# Designing an antibody Fv against Mini-ribonuclease 3

An arginine projects from a helix of Mini-ribonuclease 3, an RNA-processing enzyme from Bacillota, and hydrogen-bonds to the light chain of the starting Fv. Around it lie a hydrophobic patch and many acidic side chains.

Target: MEVDSKLSNTTALAYIGDAVYELYVREYVMERGGVRVDRINRMAISFVKADAQALAARGLMEDFLTEEELRLLKRARNHTRTSKPRGSTPIDYKLATGLEALVGYLYLSGNKERCDEVIARAIRLIEEGRE

Starting design: VH: QVQLVQSGAEVKKPGSSVKVSCKASGYTFTRSTVSWVRQAPGQGLEYLGYIRPKKGKANYNEKFKGRVTITADKSTSTAYMELSSLRSEDTAVYYCAREPPSSYPGSGFDVWGQGTMVTVSS VL: DVVMTQSPLSLPVTLGQPASISCRSSQSVKFRLDLFYLNWFQQRPGQSPRRLIYKVSKLDSGVPDRFSGSGSGTDFTLKISRVEAEDVGVYYCMQTLNYPYTFGQGTKLEIK

All structures and outcomes here are computed predictions, and none is a measurement. Numbering is sequential along each chain, rather than following an antibody scheme. Binder residues carry VH or VL, and unmarked residues belong to the target. Each round modifies the incumbent, the best design so far.

## CDR-L1 and CDR-H3 against the helices

Round 1 combines VH K54E with VL F31H. The lysine rests on E62 and hydrogen-bonds to its backbone, while the phenylalanine sits against Y28, A120 and I123. The pair is predicted to diminish binding and is dropped. No reliable pose emerges, but an acid beside E62 and a polar ring in a hydrophobic patch are both plausible liabilities.

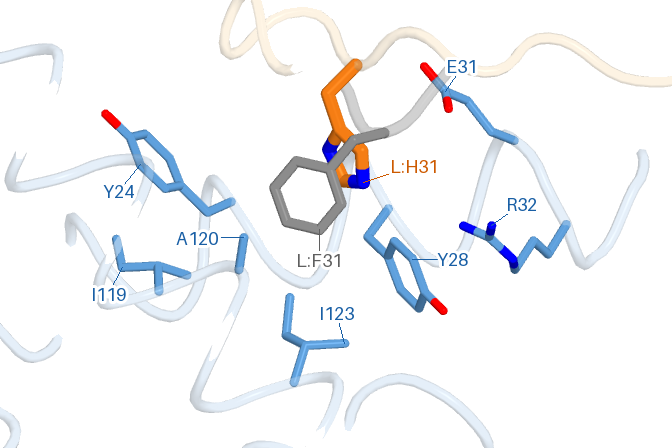
VL F31H near Y28, A120 and I123, with the old side chain gray, the new one orange and target residues blue. Here and below, any dashes link polar atoms that lie close in one sampled model; the discussion ignores those that don't recur across predictions.

Round 2 tries VH K57R/Y104E and VL K30R/L35I. VH K57 has no steady partner, VH Y104 covers E117 and A120, VL K30 meets E31, and VL L35 meets D116. The set is predicted to be harmless, and the incumbent stays. The new arginines form salt bridges with E62 and E31, but packing on A120 and D116 fades, so gains and losses may cancel.

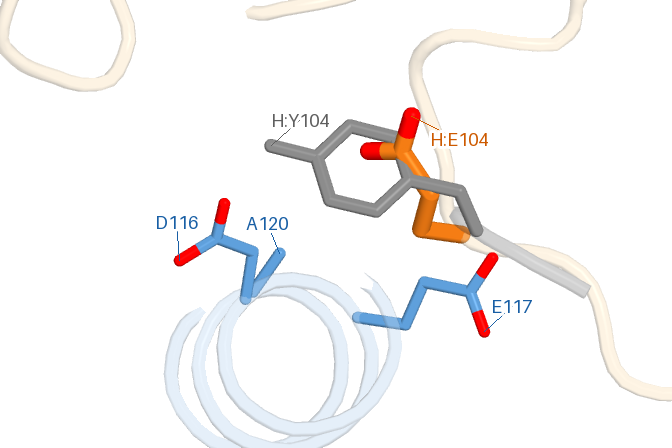
VH Y104E beside D116, E117 and A120.

Round 3 makes VH P101N/G106F and VL R32T. Neither VH position has a lasting contact, whereas VL R32 lies along Y24 and forms salt bridges with E27 and D116. The design comes out level in the prediction and is not kept. VH N101 hydrogen-bonds to D63, and VH F106 reaches F64, A120 and R121. These gains may offset the lost salt bridges, as the threonine retains only Y24.

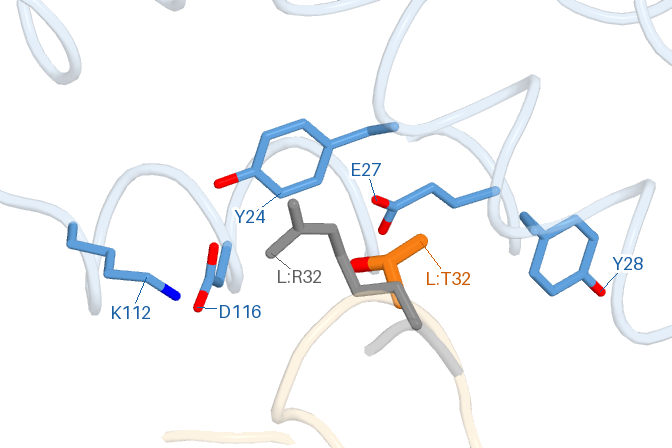
VL R32T among Y24, E27 and D116.

Round 4 brings VH K57R/S102Q/G106F and VL K58N. The backbone of VH S102 bonds to R114, VL K58 grazes E113, and the other positions lack steady contacts. This combination is predicted to boost binding and becomes the incumbent. VH R57 pairs with E62 and VH F106 lies across A120, R121 and R124, while the new glutamine and asparagine hold nothing. The ring probably fills space that glycine leaves empty, though its contribution is not isolated.

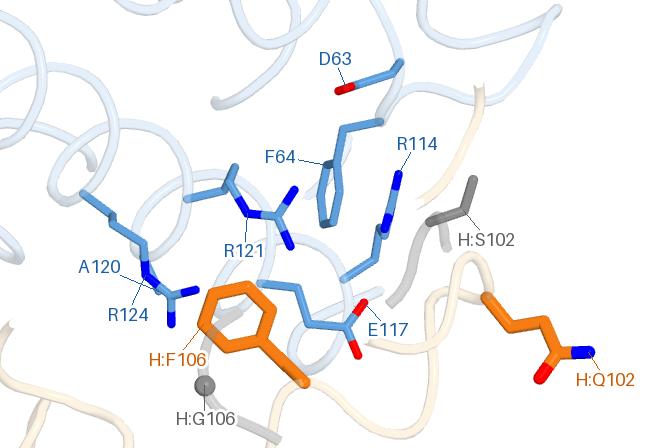
VH S102Q/G106F with R114, A120, R121 and R124.

## CDR-L1, CDR-L3 and CDR-H2 across the site

Round 5 tests VL R32T/Y99L. The arginine still engages Y24, E27 and D116, and the tyrosine has no stable partner. The variant comes out behind in the prediction. VL L99 gains packing on R124, but VL T32 cannot pair with the acids. That loss is the likely cost, here without the newly added CDR-H3 contacts of round 3.

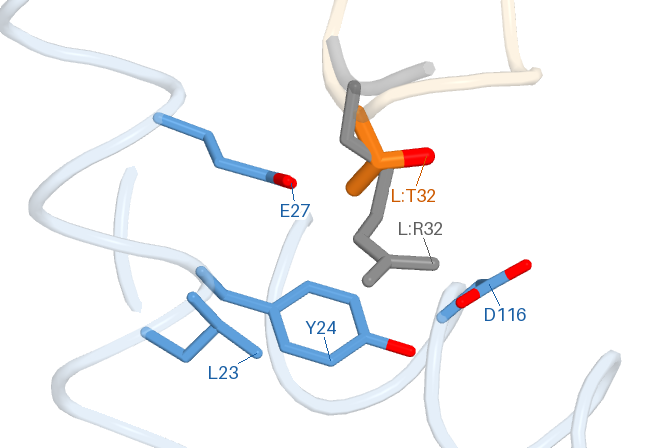
VL R32T facing L23, Y24, E27 and D116.

Round 6 introduces VH Y50N and VL S28K/F31W/Y101E. VH Y50 hydrogen-bonds to E128, VL S28 to E31 and VL Y101 to R124, while VL F31 nestles among Y24, Y28, D116, I119, A120 and I123. Together the substitutions are predicted to be harmful. With no dependable pose, the cause is uncertain: tryptophan may crowd the pocket, and the hydrogen bonds may be lost.

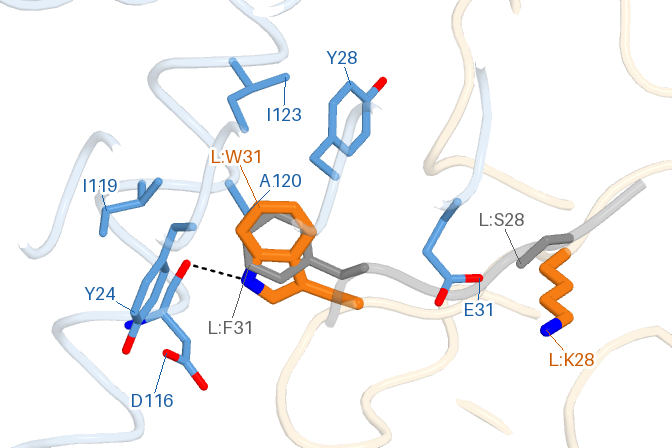
VL S28K/F31W around Y28, E31, A120 and I123.

Round 7 joins VH K55S to VL N98L/Y99L. VH K55 leans on E62 and bonds to it through the backbone, VL N98 hydrogen-bonds to target R32, and VL Y99 is unengaged. The design comes out ahead in the prediction and is carried forward. VL L98 packs against target R32 and VL L99 against R124, while the serine only brushes E62. The leucines plausibly suit the arginines' hydrocarbon stems, a reminder that charged residues also offer nonpolar surface.

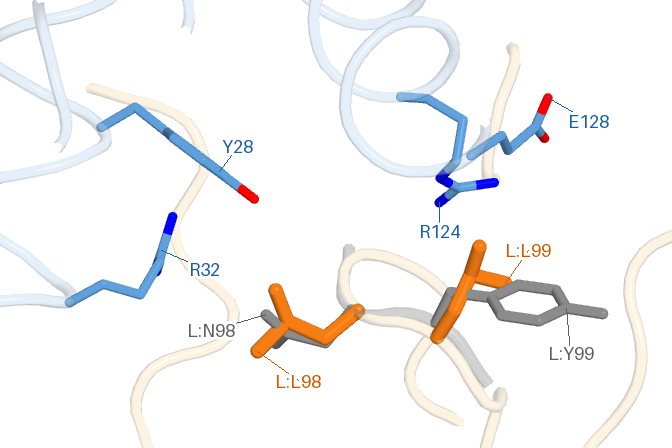
VL N98L/Y99L beside target Y28, R32 and R124.

Round 8 pairs VH R52K with VL R32A. VH R52 forms a salt bridge with E128 close to the like-charged R121, and VL R32 spans E27 and D116. Predicted binding is sharply diminished. The lysine preserves its predecessor's contacts, whereas the alanine touches only Y24, which points to the missing VL salt bridges.

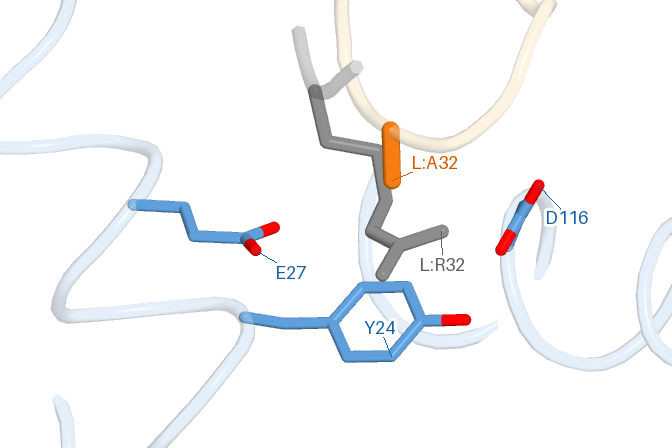
VL R32A with Y24, E27 and D116.

Round 9 applies VH T30V and VL R32Q/L35F/Y101R. VH T30 skims D63, VL R32 holds its acids, VL L35 rests on D116, and VL Y101 bonds to R124. The set comes out far behind in the prediction. It yields no trustworthy pose, but glutamine removes a complementary charge and the new arginine could repel R124.

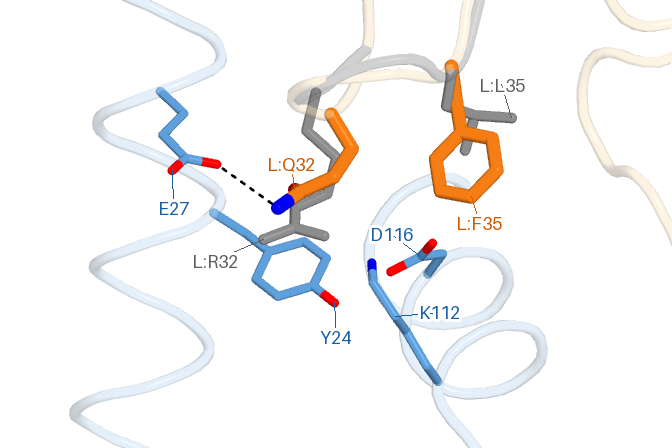
VL R32Q/L35F near Y24, E27, K112 and D116.

Round 10 makes a single substitution, VL L97G. The leucine touches Y28, and its backbone bonds to R124. The change is predicted to be harmless, leaving the incumbent in place. Glycine only grazes Y28, R32 and R124 of the target, and some neighbouring packing loosens. The leucine side chain seems dispensable, although the contacts do not explain why these losses cost so little.

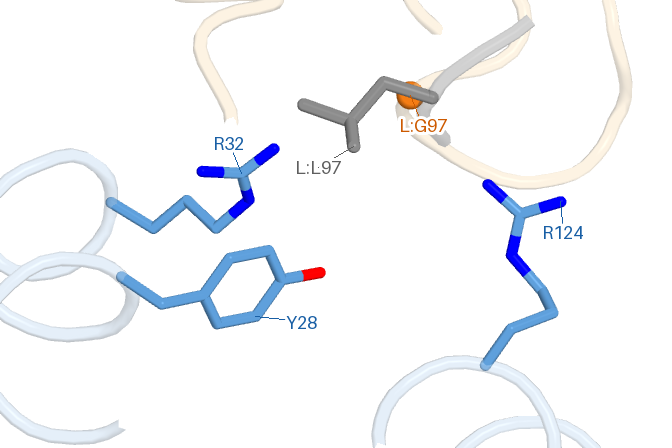
VL L97G opposite target Y28, R32 and R124.

## CDR-H3 and the surrounding loops

Round 11 tries VH A58T/P101N. The alanine lightly touches E131, and the proline has no steady contact. The pair is predicted to be helpful and joins the incumbent. VH T58 has no firm partner and VH N101 merely approaches D63, F64 and R121. Elsewhere, VH R52 settles onto R121 and VH R57 onto L125. Replacing proline may let the loop relax, but the direct contacts explain little.

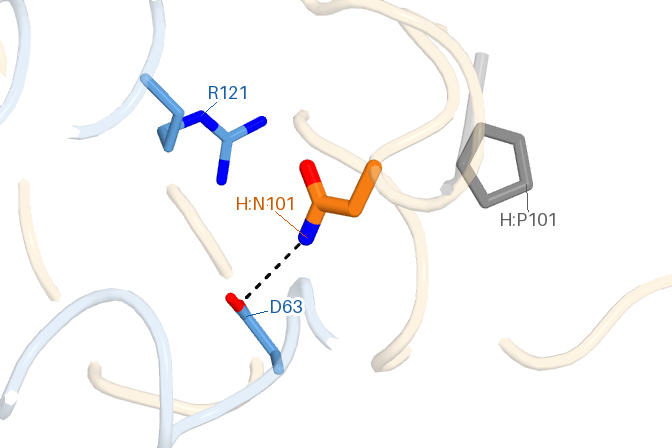
VH P101N near D63 and R121.

Round 12 combines VH F106L with VL S28R/R32H. VH F106 covers A120 and R124, VL S28 bonds to target E31 and R32, and VL R32 pairs with E27 and D116. The result is predicted to be very harmful. Leucine scarcely reaches the helix, VL R28 gains a salt bridge to E31, and histidine hydrogen-bonds to E27 without forming salt bridges. Poorer packing and the lost charge at VL 32 may both contribute.

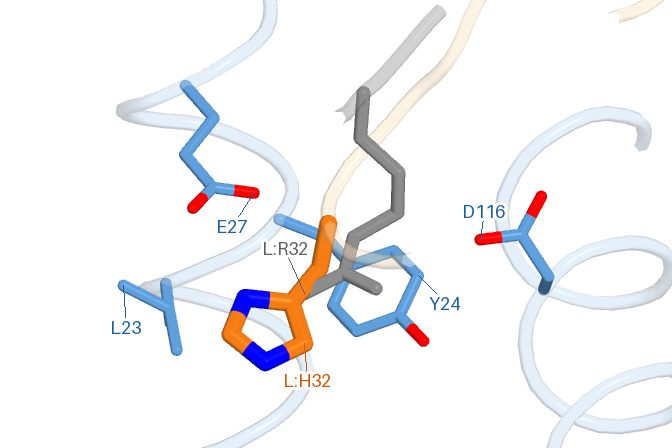
VL R32H against L23, Y24, E27 and D116.

Round 13 tests VL Y37N, at a tyrosine in slight contact with A120. This substitution alone is predicted to diminish binding. Asparagine makes no stable contact, VH P105 loses F64, and VL R32 stops packing on E27. The ring may therefore brace the surrounding loops.

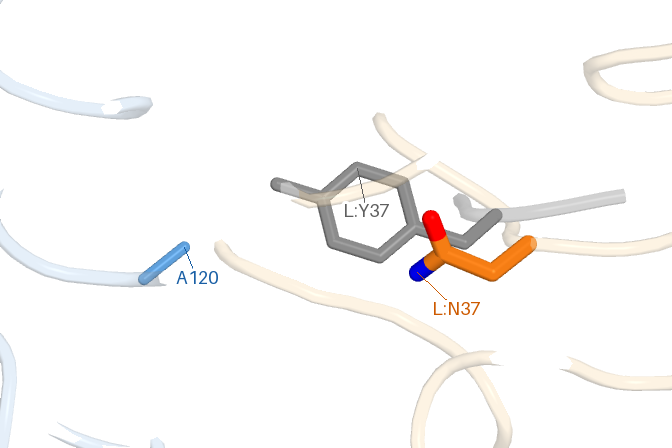
VL Y37N next to A120.

Round 14 makes VH Y104A, where the tyrosine lies against E117. Alanine comes out ahead in the prediction and is retained. It has no steady contact itself, but VH N101 now bonds to the backbone of D63 and packs against F64, while some CDR-H2 contacts lapse. A small residue may let CDR-H3 seat better. Glutamate here gave no net gain in round 2, though it is larger than alanine and came with other substitutions.

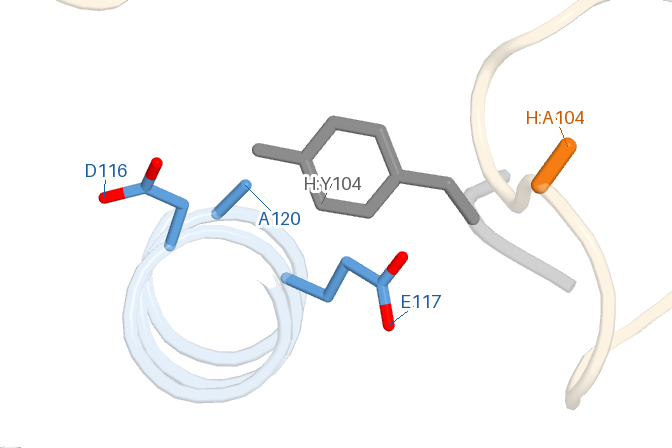
VH Y104A alongside D116, E117 and A120.

Round 15 tries VL Y101F, removing the hydroxyl from a tyrosine that both hydrogen-bonds to R124 and rests on it. Predicted binding is essentially unchanged, and the incumbent stands. Phenylalanine keeps the packing, suggesting that the ring matters more than the hydrogen bond.

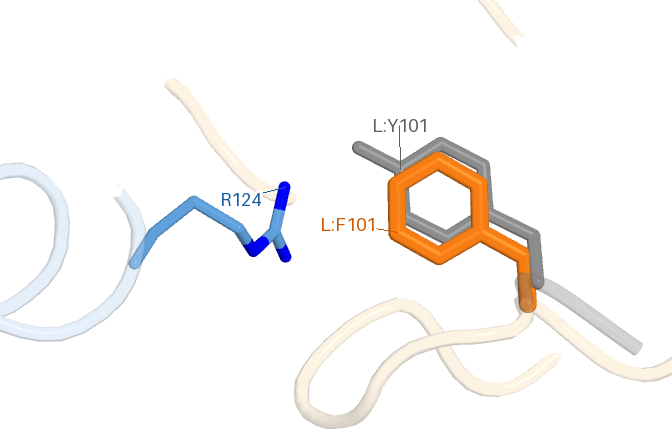
VL Y101F against R124.

## The whole interface

The best design is the one from round 14, carrying VH K55S/K57R/A58T/P101N/S102Q/Y104A/G106F and VL K58N/N98L/Y99L. It comes out far ahead of the start in the prediction, with a confidently modelled interface.

Final design: VH: QVQLVQSGAEVKKPGSSVKVSCKASGYTFTRSTVSWVRQAPGQGLEYLGYIRPKSGRTNYNEKFKGRVTITADKSTSTAYMELSSLRSEDTAVYYCAREPNQSAPFSGFDVWGQGTMVTVSS VL: DVVMTQSPLSLPVTLGQPASISCRSSQSVKFRLDLFYLNWFQQRPGQSPRRLIYKVSNLDSGVPDRFSGSGSGTDFTLKISRVEAEDVGVYYCMQTLLLPYTFGQGTKLEIK

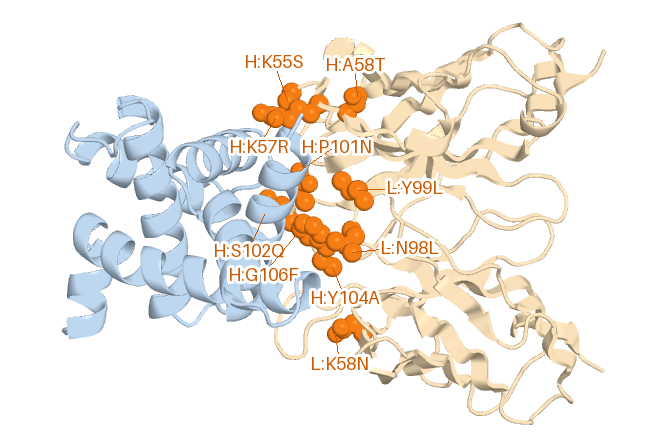
The final complex, with the target pale blue, the binder pale orange and side chains that differ from the start as orange spheres.

The predictions favor a CDR-L1 with phenylalanine at VL 31, in the patch formed by Y24, Y28, I119, A120 and I123, and arginine at VL 32, between E27 and D116. Tyrosine at VL 37 appears to support the interface despite its modest direct contact.

Around R124, they favor aromatic and aliphatic packing: phenylalanine at VH 106, leucine at VL 99, and tyrosine or phenylalanine at VL 101. Toward the D63 loop, they favor asparagine at VH 101 with a small residue at VH 104, while VH Y50 and VH R52 supply polar partners for E128. Among the retained substitutions, only VH Y104A has a predicted benefit shown in isolation.

The clearest thing to avoid is removing the charge at VL 32, since no design that does so comes out ahead and several fall far behind. Asparagine at VL 37 is also disfavored. Replacing VL F31, shrinking VH F106 or putting a charge at VL 101 looks risky too, although that evidence comes only from combined substitutions.